# Side-chain edits in a minibinder against a SpoVG family protein

A lysine, set in a loop just past the end of a strand, marks the site on this SpoVG family protein. The site also includes aromatic side chains, an acidic helical stretch and a hydrophobic tail. The binder is a helical design of 88 residues. All structures and binding outcomes described here are predicted rather than measured.

Target sequence: MKILDTVKIKIRLKGIDDNPLAIVTLNLNDEIELRFCPILWKQSHTGLFFTMPSLKSHGFQNCVVILNEEEYKELQSKVMQEFLEKAKEHYYPDEFKKIEAAVNKEKEEELNIDELPI

Starting binder sequence: SEEDAEGEPPALRPYGDQYYQVKMNRFSSLHRRALVAGSDSAAIRRRLVAIFARSMREVFAPKRAERLIRRFQDRLDEVEREFAAEQQ

Predicted complex (target, then binder):
């Protein structure tokens, strides 16, 4: 069973200066609920990324790991897309511009990596 | 005792935080592809290390970021040794 076939995404948006900026709940096949998955600002608000729940024990270590990397990347993309749709209607225009810039910077980095002269 | 280095819980998987693990796997795969293709793999490696280091420093505390960067460089050294062995 693929995660994306059964996942339901619920996003709770926080204030623009909060970190996490958002808290995500993933419902897997109506059988498992992963709570407190964060959307985090990078330092200096230069990027945003979604990750799985983690423990603050000797650094942040994920309590949940999605072993199939392709499915994890697809889930991250879906979460961030839904986050942007909700954020556009929730934050003031200047705040949303900051959010959009941080998300686009992550996408630009991915494109630059894909364009390496191999 | 070696499982308790720097106080990490011994029961955790070696992959730890997926943020760094996904980048490490992807970037080491790109480096291997550059080696196989006969590309300028040294230049590509330098760019990958720079991007990886920036990403780690933006997300993790300094001591952990530097440890992860070192682990990534070790991984790339391993990839190069494996490739060299395959050329014999």
């Amino acid at each position: 069973m693929k995660i994306l076939d059964t996942v339901k995404i619920k996003i709770r948006l926080k204030g623009i200066d909060d970190n996490p900026l958002a808290i995500v709940t993933l419902n897997l096949n109506d059988e498992i609920e992963l709570r407190f998955c964060p959307i985090l600002w990078k330092q200096s608000h230069t990027g945003l990324f979604f990750t799985m729940p983690s423990l603050k024990s000797h650094g942040f270590q994920n309590c949940v790991v999605i072993l199939n990397e392709e499915e994890y990347k697809e889930l991250q993309s879906k979460v961030m897309q839904e986050f942007l749709e909700k954020a556009k209607e929730h934050y003031y225009p200047d705040e949303f511009k900051k959010i959009e810039a941080a998300v686009n910077k992550e996408k630009e980095e991915e494109l630059n990596i894909d364009e390496l002269p191999i | 005792s070696e499982e308790d280095a720097e106080g990490e819980p011994p029961a955790l998987r070696p992959y730890g935080d997926q943020y760094y693990q996904v980048k490490m796997n992807r970037f080491s795969s790109l480096h291997r592809r550059a080696l196989v293709a006969g590309s300028d793999s040294a230049a590509i490696r330098r760019r990958l290390v720079a991007i990886f280091a920036r990403s780690m420093r933006e997300v993790f505390a300094p001591k952990r970021a530097e440890r992860l960067i070192r682990r990534f460089q070790d991984r790339l050294d391993e990839v190069e040794r494996e490739f060299a062995a395959e050329q014999q």

In the starting model, that lysine, Lys42, meets Tyr19 from binder helix 1 and Glu58 from helix 2. Both helices also gather nonpolar side chains around target Ile113, Leu116 and Ile118. Each step edits the binder and is compared with the baseline, the best design up to that point.

## Step 1: Val22 to Tyr

With Val22 changed to Tyr, predicted binding is unchanged. The valine, in helix 1, rests against target Tyr72. Tyrosine keeps that contact and reaches target Glu69 as well, to no evident advantage. The baseline stays.

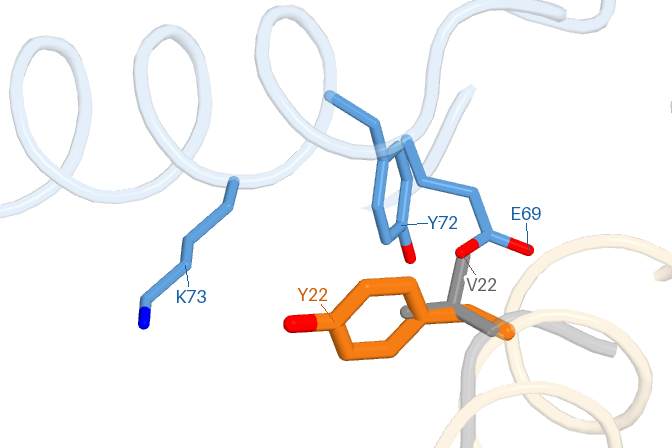
Val22 to Tyr, with the old side chain gray, the new one orange, and target Glu69, Tyr72 and Lys73 blue. These views use one predicted model apiece and draw its polar contacts as dashes; the text counts only contacts that most of the models share.

## Step 2: Ser55 to Arg

Ser55 to Arg is predicted to impair binding and is dropped. The serine, in helix 2, only grazes target Glu109. Arginine might seem a natural partner for that acid, but the variant cannot be placed reliably on the target. Its long side chain may not fit.

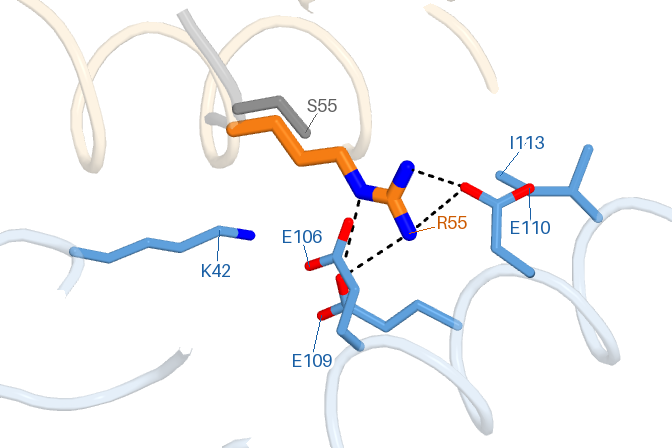
Ser55 to Arg, with target Lys42, Glu106, Glu109, Glu110 and Ile113.

## Step 3: Met24 to Gln

Met24 to Gln has a neutral predicted effect and is not kept. Neither side chain makes lasting contact with the target from this helix 1 position, which probably explains why the added polarity matters little.

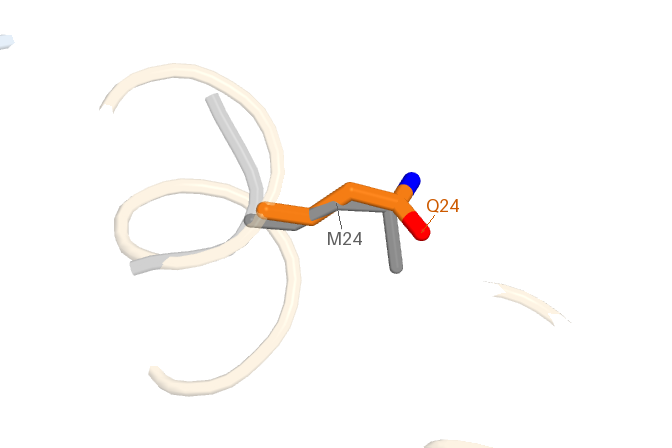
Met24 to Gln, with no target residue near enough to draw.

## Step 4: Lys23 to Ala, Arg26 to Lys, Ile51 to Gly, Glu58 to Gln

Together, these edits leave predicted binding about the same, so the baseline stands. In helix 1, Ala23 loses a faint contact with target Glu109 and Glu110. Lys26 keeps the salt bridge to target Asp114, but not arginine's bridge to Glu110 or its packing against Ile113. In helix 2, Gly51 gives up most of the contact with that same isoleucine.

Gln58 trades the salt bridge with target Lys42 for a hydrogen bond to Thr46, while still lying against Lys42 and pairing with the Gln43 backbone. The binder also shifts, which may help offset the losses.

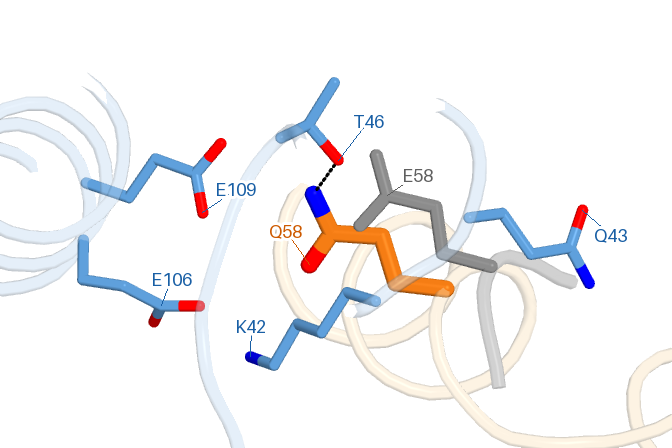
Glu58 to Gln, with target Lys42, Gln43, Thr46, Glu106 and Glu109.

## Step 5: Phe60 to Leu

Phe60 to Leu is expected to leave affinity as it is, and Phe60 stays. Either loop residue just brushes target Gln43. Elsewhere, target Glu109 exchanges binder Arg54 for Lys23 and Ser55 as partners, and binder Arg57 loses its backbone hydrogen bond to target Gln43. These changes may cancel.

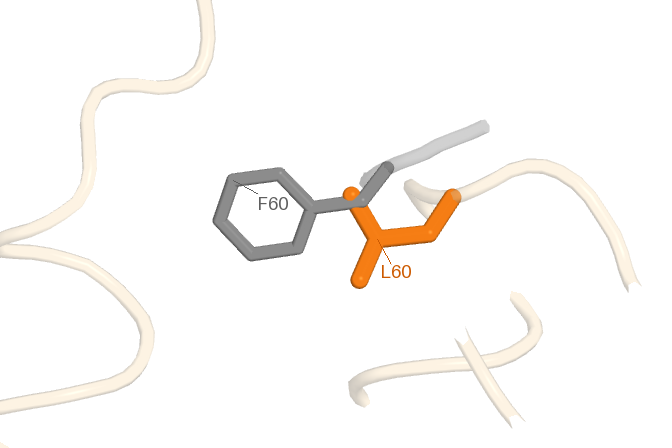
Phe60 to Leu, with no target residue in drawing range.

## Step 6: Tyr15 to Gly, Arg26 to Tyr, Ile44 to Leu, Arg54 to Lys

The predicted effect of this set is negative, and it is discarded. No dependable model of the complex emerges. In the baseline, Arg26 pairs with target Glu110 and Asp114, Ile44 touches target Ile118, and Arg54 pairs with target Glu109; Tyr15 has no stable partner. Removing the charge at 26 or loosening helix 1 with glycine could hurt, but neither is isolated.

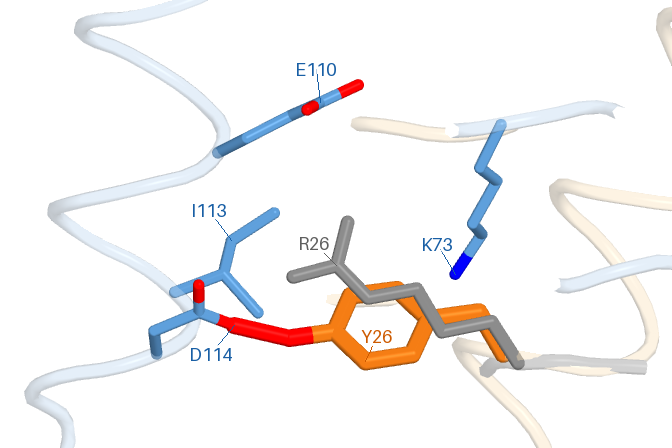
Arg26 to Tyr, with target Lys73, Glu110, Ile113 and Asp114.

## Step 7: Glu6 to Gln, Asp17 to Gln, Gln21 to His, Ser39 to Tyr

These edits are expected to reduce affinity and are not adopted. Of the original residues, only Ser39, in a loop, sits firmly against the target, at Ile118; Asp17 skims target Phe60 and Asn62. A tyrosine could crowd the target's tail, but the variant's placement is too uncertain to establish a cause.

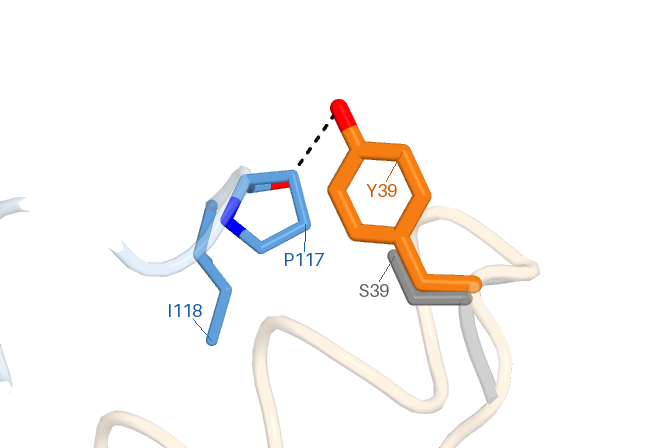
Ser39 to Tyr, with target Pro117 and Ile118.

## Step 8: Gly16 to Tyr, Ser55 to Asn

This pair is predicted to improve binding and becomes the baseline. Gly16, in helix 1, offers only a slight contact with target Asn62. Tyrosine packs against target Phe49 and hydrogen-bonds to Asn19 and the Trp41 backbone, a setting suited to a ring with a polar tip. Asn55 turns serine's marginal contact with target Glu109 into a hydrogen bond, suggesting that a compact amide fits where arginine does not.

The binder shifts as well. Its Leu12 settles onto target Asn19, Pro20 and Leu40, while its Gln18 loses hydrogen bonds to target Asn62 and Ile66 and packing against Val65. Neither edit can be credited alone.

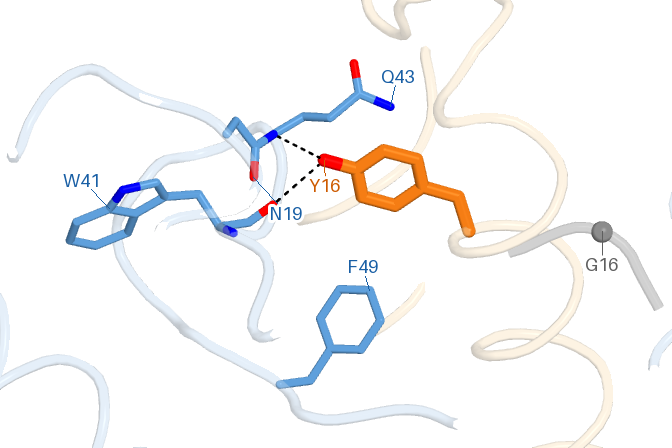
Gly16 to Tyr, with the old binder laid onto the new pose beside target Asn19, Trp41, Gln43 and Phe49.

## Step 9: Ala5 to Gly

Predicted binding is unchanged by Ala5 to Gly, so alanine remains. This position in the N-terminal loop has no persistent target contact with or without its methyl group.

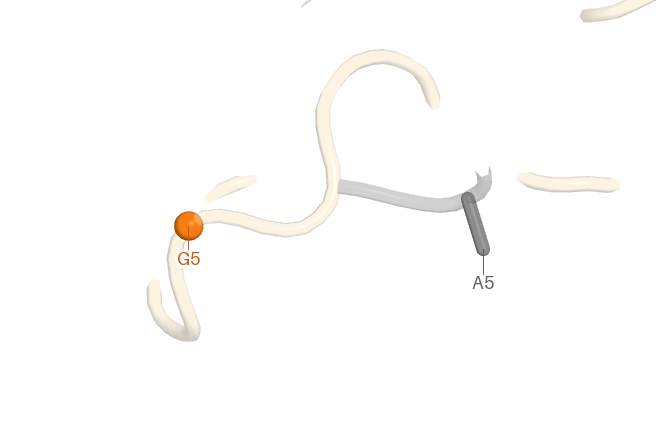
Ala5 to Gly, with the old binder laid onto the new pose and no target residue close enough to show.

## Step 10: Val22 to Tyr

On the present baseline, Val22 to Tyr is expected to enhance affinity and is carried forward. The ring preserves valine's contact with target Tyr72 and adds both packing and a hydrogen bond with Gln76. The same edit is neutral in step 1, so the shift in step 8 has plausibly brought Gln76 within reach. The value of a side chain can depend on the pose around it.

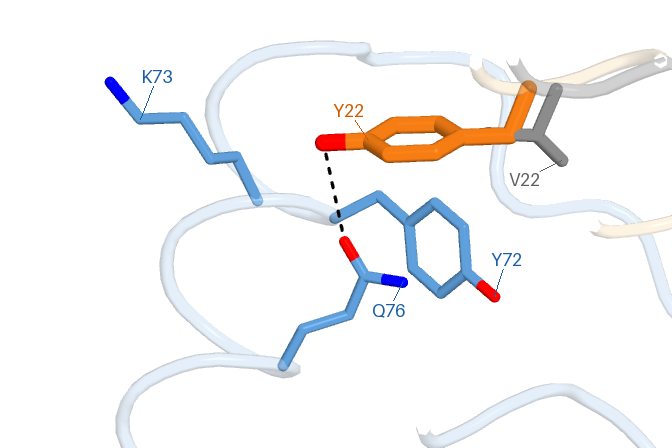
Val22 to Tyr, with target Tyr72, Lys73 and Gln76.

## Step 11: Pro9 to Phe, Arg26 to Met

Predicted binding is reduced with these edits, which are set aside. Phe9, in the loop, reaches target Asn19, and binder Glu58 gains a backbone hydrogen bond to target Ser44. Met26, however, retains only a light touch on target Ile113. Arginine's salt bridges to target Glu110 and Asp114 vanish, along with its packing against Glu69 and Lys73. That loss probably outweighs any relief of repulsion from Lys73, though the edits are not separated.

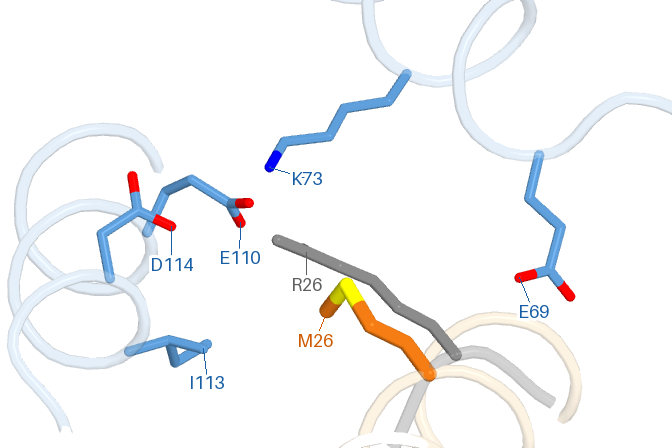
Arg26 to Met, with target Glu69, Lys73, Glu110, Ile113 and Asp114.

## Step 12: Glu8 to Arg, Gln18 to Glu, Leu30 to Ser, Asn55 to Ala

The predicted effect is strongly negative, and the baseline is retained. Arg8, in the loop, gains a hydrogen bond to target Gln43. Glu18, in helix 1, keeps a bond to target Thr51 and swaps the one to the Met52 backbone for one to Ser54.

The likelier costs lie elsewhere, although blame cannot be apportioned. Ser30 is too small to reproduce leucine's packing against target Ile118, and the Ala55 side chain cannot hydrogen-bond to target Glu109. Binder Ala34 and Ile44 also lose contacts with the tail.

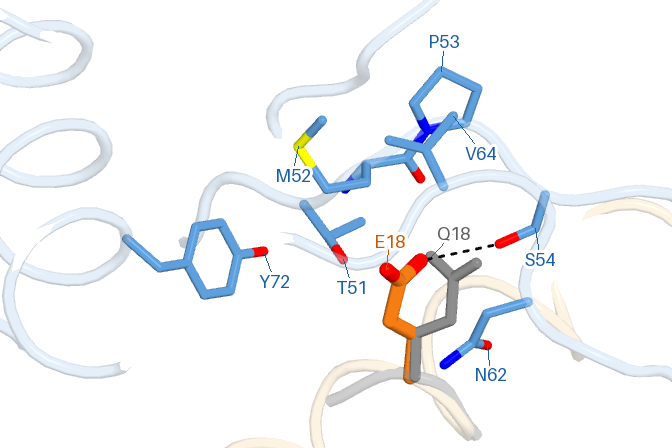
Gln18 to Glu, with target residues including Thr51, Met52, Ser54 and Asn62.

## Step 13: Glu58 to Ile

Glu58 to Ile is predicted to impair binding and is rejected. Isoleucine still lies against target Lys42 and pairs with the Gln43 backbone, but it loses the salt bridges to Lys42 and Lys105 and the contacts with Ser44. Binder Arg54 also parts from target Glu109. Since glutamine is tolerated within the step 4 set, polarity may matter more here than charge itself.

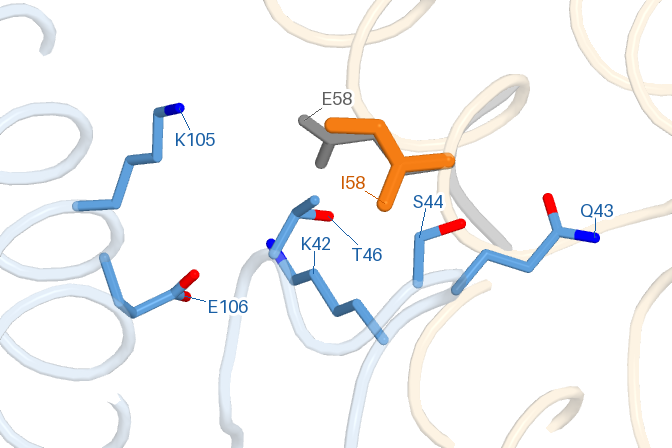
Glu58 to Ile, with target residues including Lys42, Gln43, Ser44 and Lys105.

## Step 14: Glu2 to Ala

Glu2 to Ala makes no appreciable difference to predicted binding and is not retained. Neither residue engages the target steadily, so the charge at this end of the binder appears unimportant to the interface.

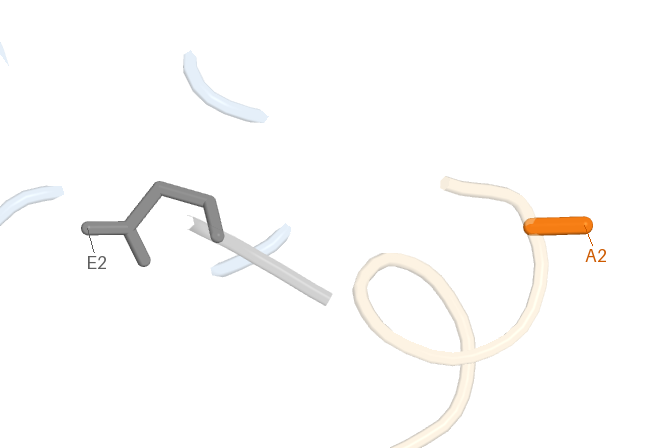
Glu2 to Ala, with the old binder laid onto the new pose and no target residue near enough to draw.

## Step 15: Pro9 to Asp

Pro9 to Asp has a positive predicted effect and enters the baseline. Proline grazes target Gln43, whereas aspartate has no regular partner. Binder Gln18 gains a hydrogen bond to target Ser54, but binder Leu12, Tyr15 and Ala34 each lose some packing. The contacts do not clearly explain the gain.

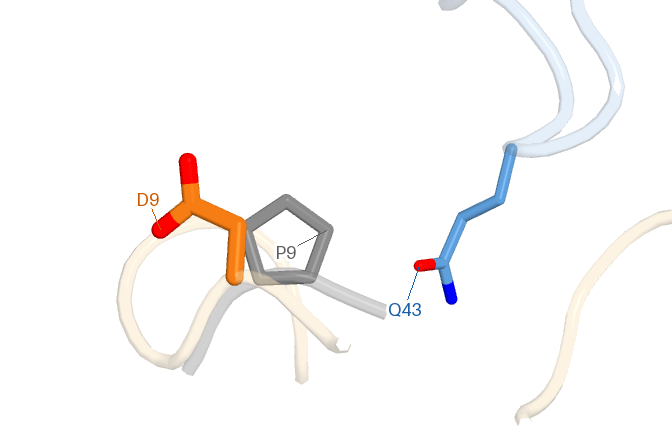
Pro9 to Asp, with target Gln43.

## Step 16: Asp17 to Glu, Val59 to Leu, Leu68 to Lys, Glu80 to Asp

Predicted binding is improved by this set, and all of it is kept. In helix 1, Glu17 reaches target Phe60, which the shorter aspartate does not hold. In helix 2, Leu59 spans target Lys42 and Phe49, where valine packs only against Lys42 and makes a backbone hydrogen bond to Gln43. Positions 68 and 80, in helix 3, stay out of contact.

Nearby, binder Tyr19 switches its hydrogen bond from target Lys42 to Glu106. Binder Asn55 and Tyr16 gain bonds to target Lys42 and the Gln43 backbone, respectively. Added reach at 17 and 59 is a plausible explanation, but neither is tested alone.

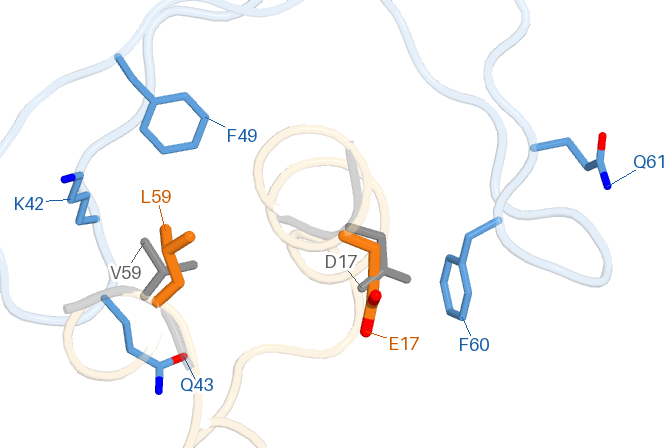
Val59 to Leu and Asp17 to Glu, with target Lys42, Gln43, Phe49, Phe60 and Gln61.

## Step 17: Leu59 to Phe

Leu59 to Phe is expected to reduce affinity, so leucine stays. Both residues contact target Lys42 and Phe49, leaving no change of partner to explain the result. The larger, more rigid ring may fit less well.

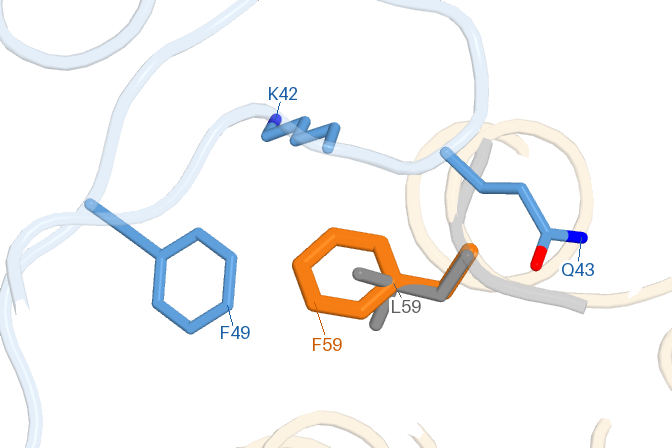
Leu59 to Phe, with target Lys42, Gln43 and Phe49.

## The resulting design

The best design is that of step 16, with predicted binding greatly improved over the start. It carries Pro9 to Asp, Gly16 to Tyr, Asp17 to Glu, Val22 to Tyr, Ser55 to Asn, Val59 to Leu, Leu68 to Lys and Glu80 to Asp, and its interface is modelled with confidence.

Final binder sequence: SEEDAEGEDPALRPYYEQYYQYKMNRFSSLHRRALVAGSDSAAIRRRLVAIFARNMRELFAPKRAERKIRRFQDRLDEVDREFAAEQQ

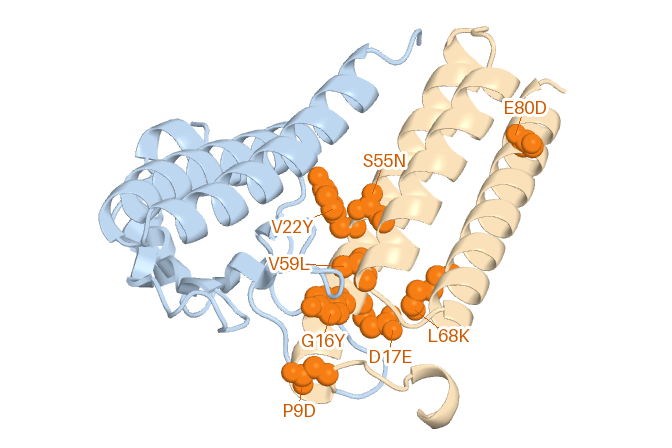
The final complex, with the target pale blue, the binder pale orange and the side chains that differ from the start as orange spheres.

## What the predictions favor

On binder helix 1, the predictions favor aromatic side chains that also hydrogen-bond: Tyr16 and Tyr19 against target Phe49, and Tyr22 against target Tyr72 and Gln76. A positive residue at binder position 26 appears to suit target Glu110 and Asp114.

Around target Lys42, they favor a compact polar residue at binder position 55 (Asn), a longer polar one at 58 (Glu) and a medium aliphatic one at 59 (Leu). Binder Phe27, Leu30, Ile44 and Leu48 supply nonpolar cover for target Ile113, Leu116 and Ile118.

Single edits argue against Arg55, Ile58 and Phe59 in the binder. With less certainty, combined edits argue against removing the charge at 26, the nonpolar bulk at 30 or the hydrogen-bonding group at 55.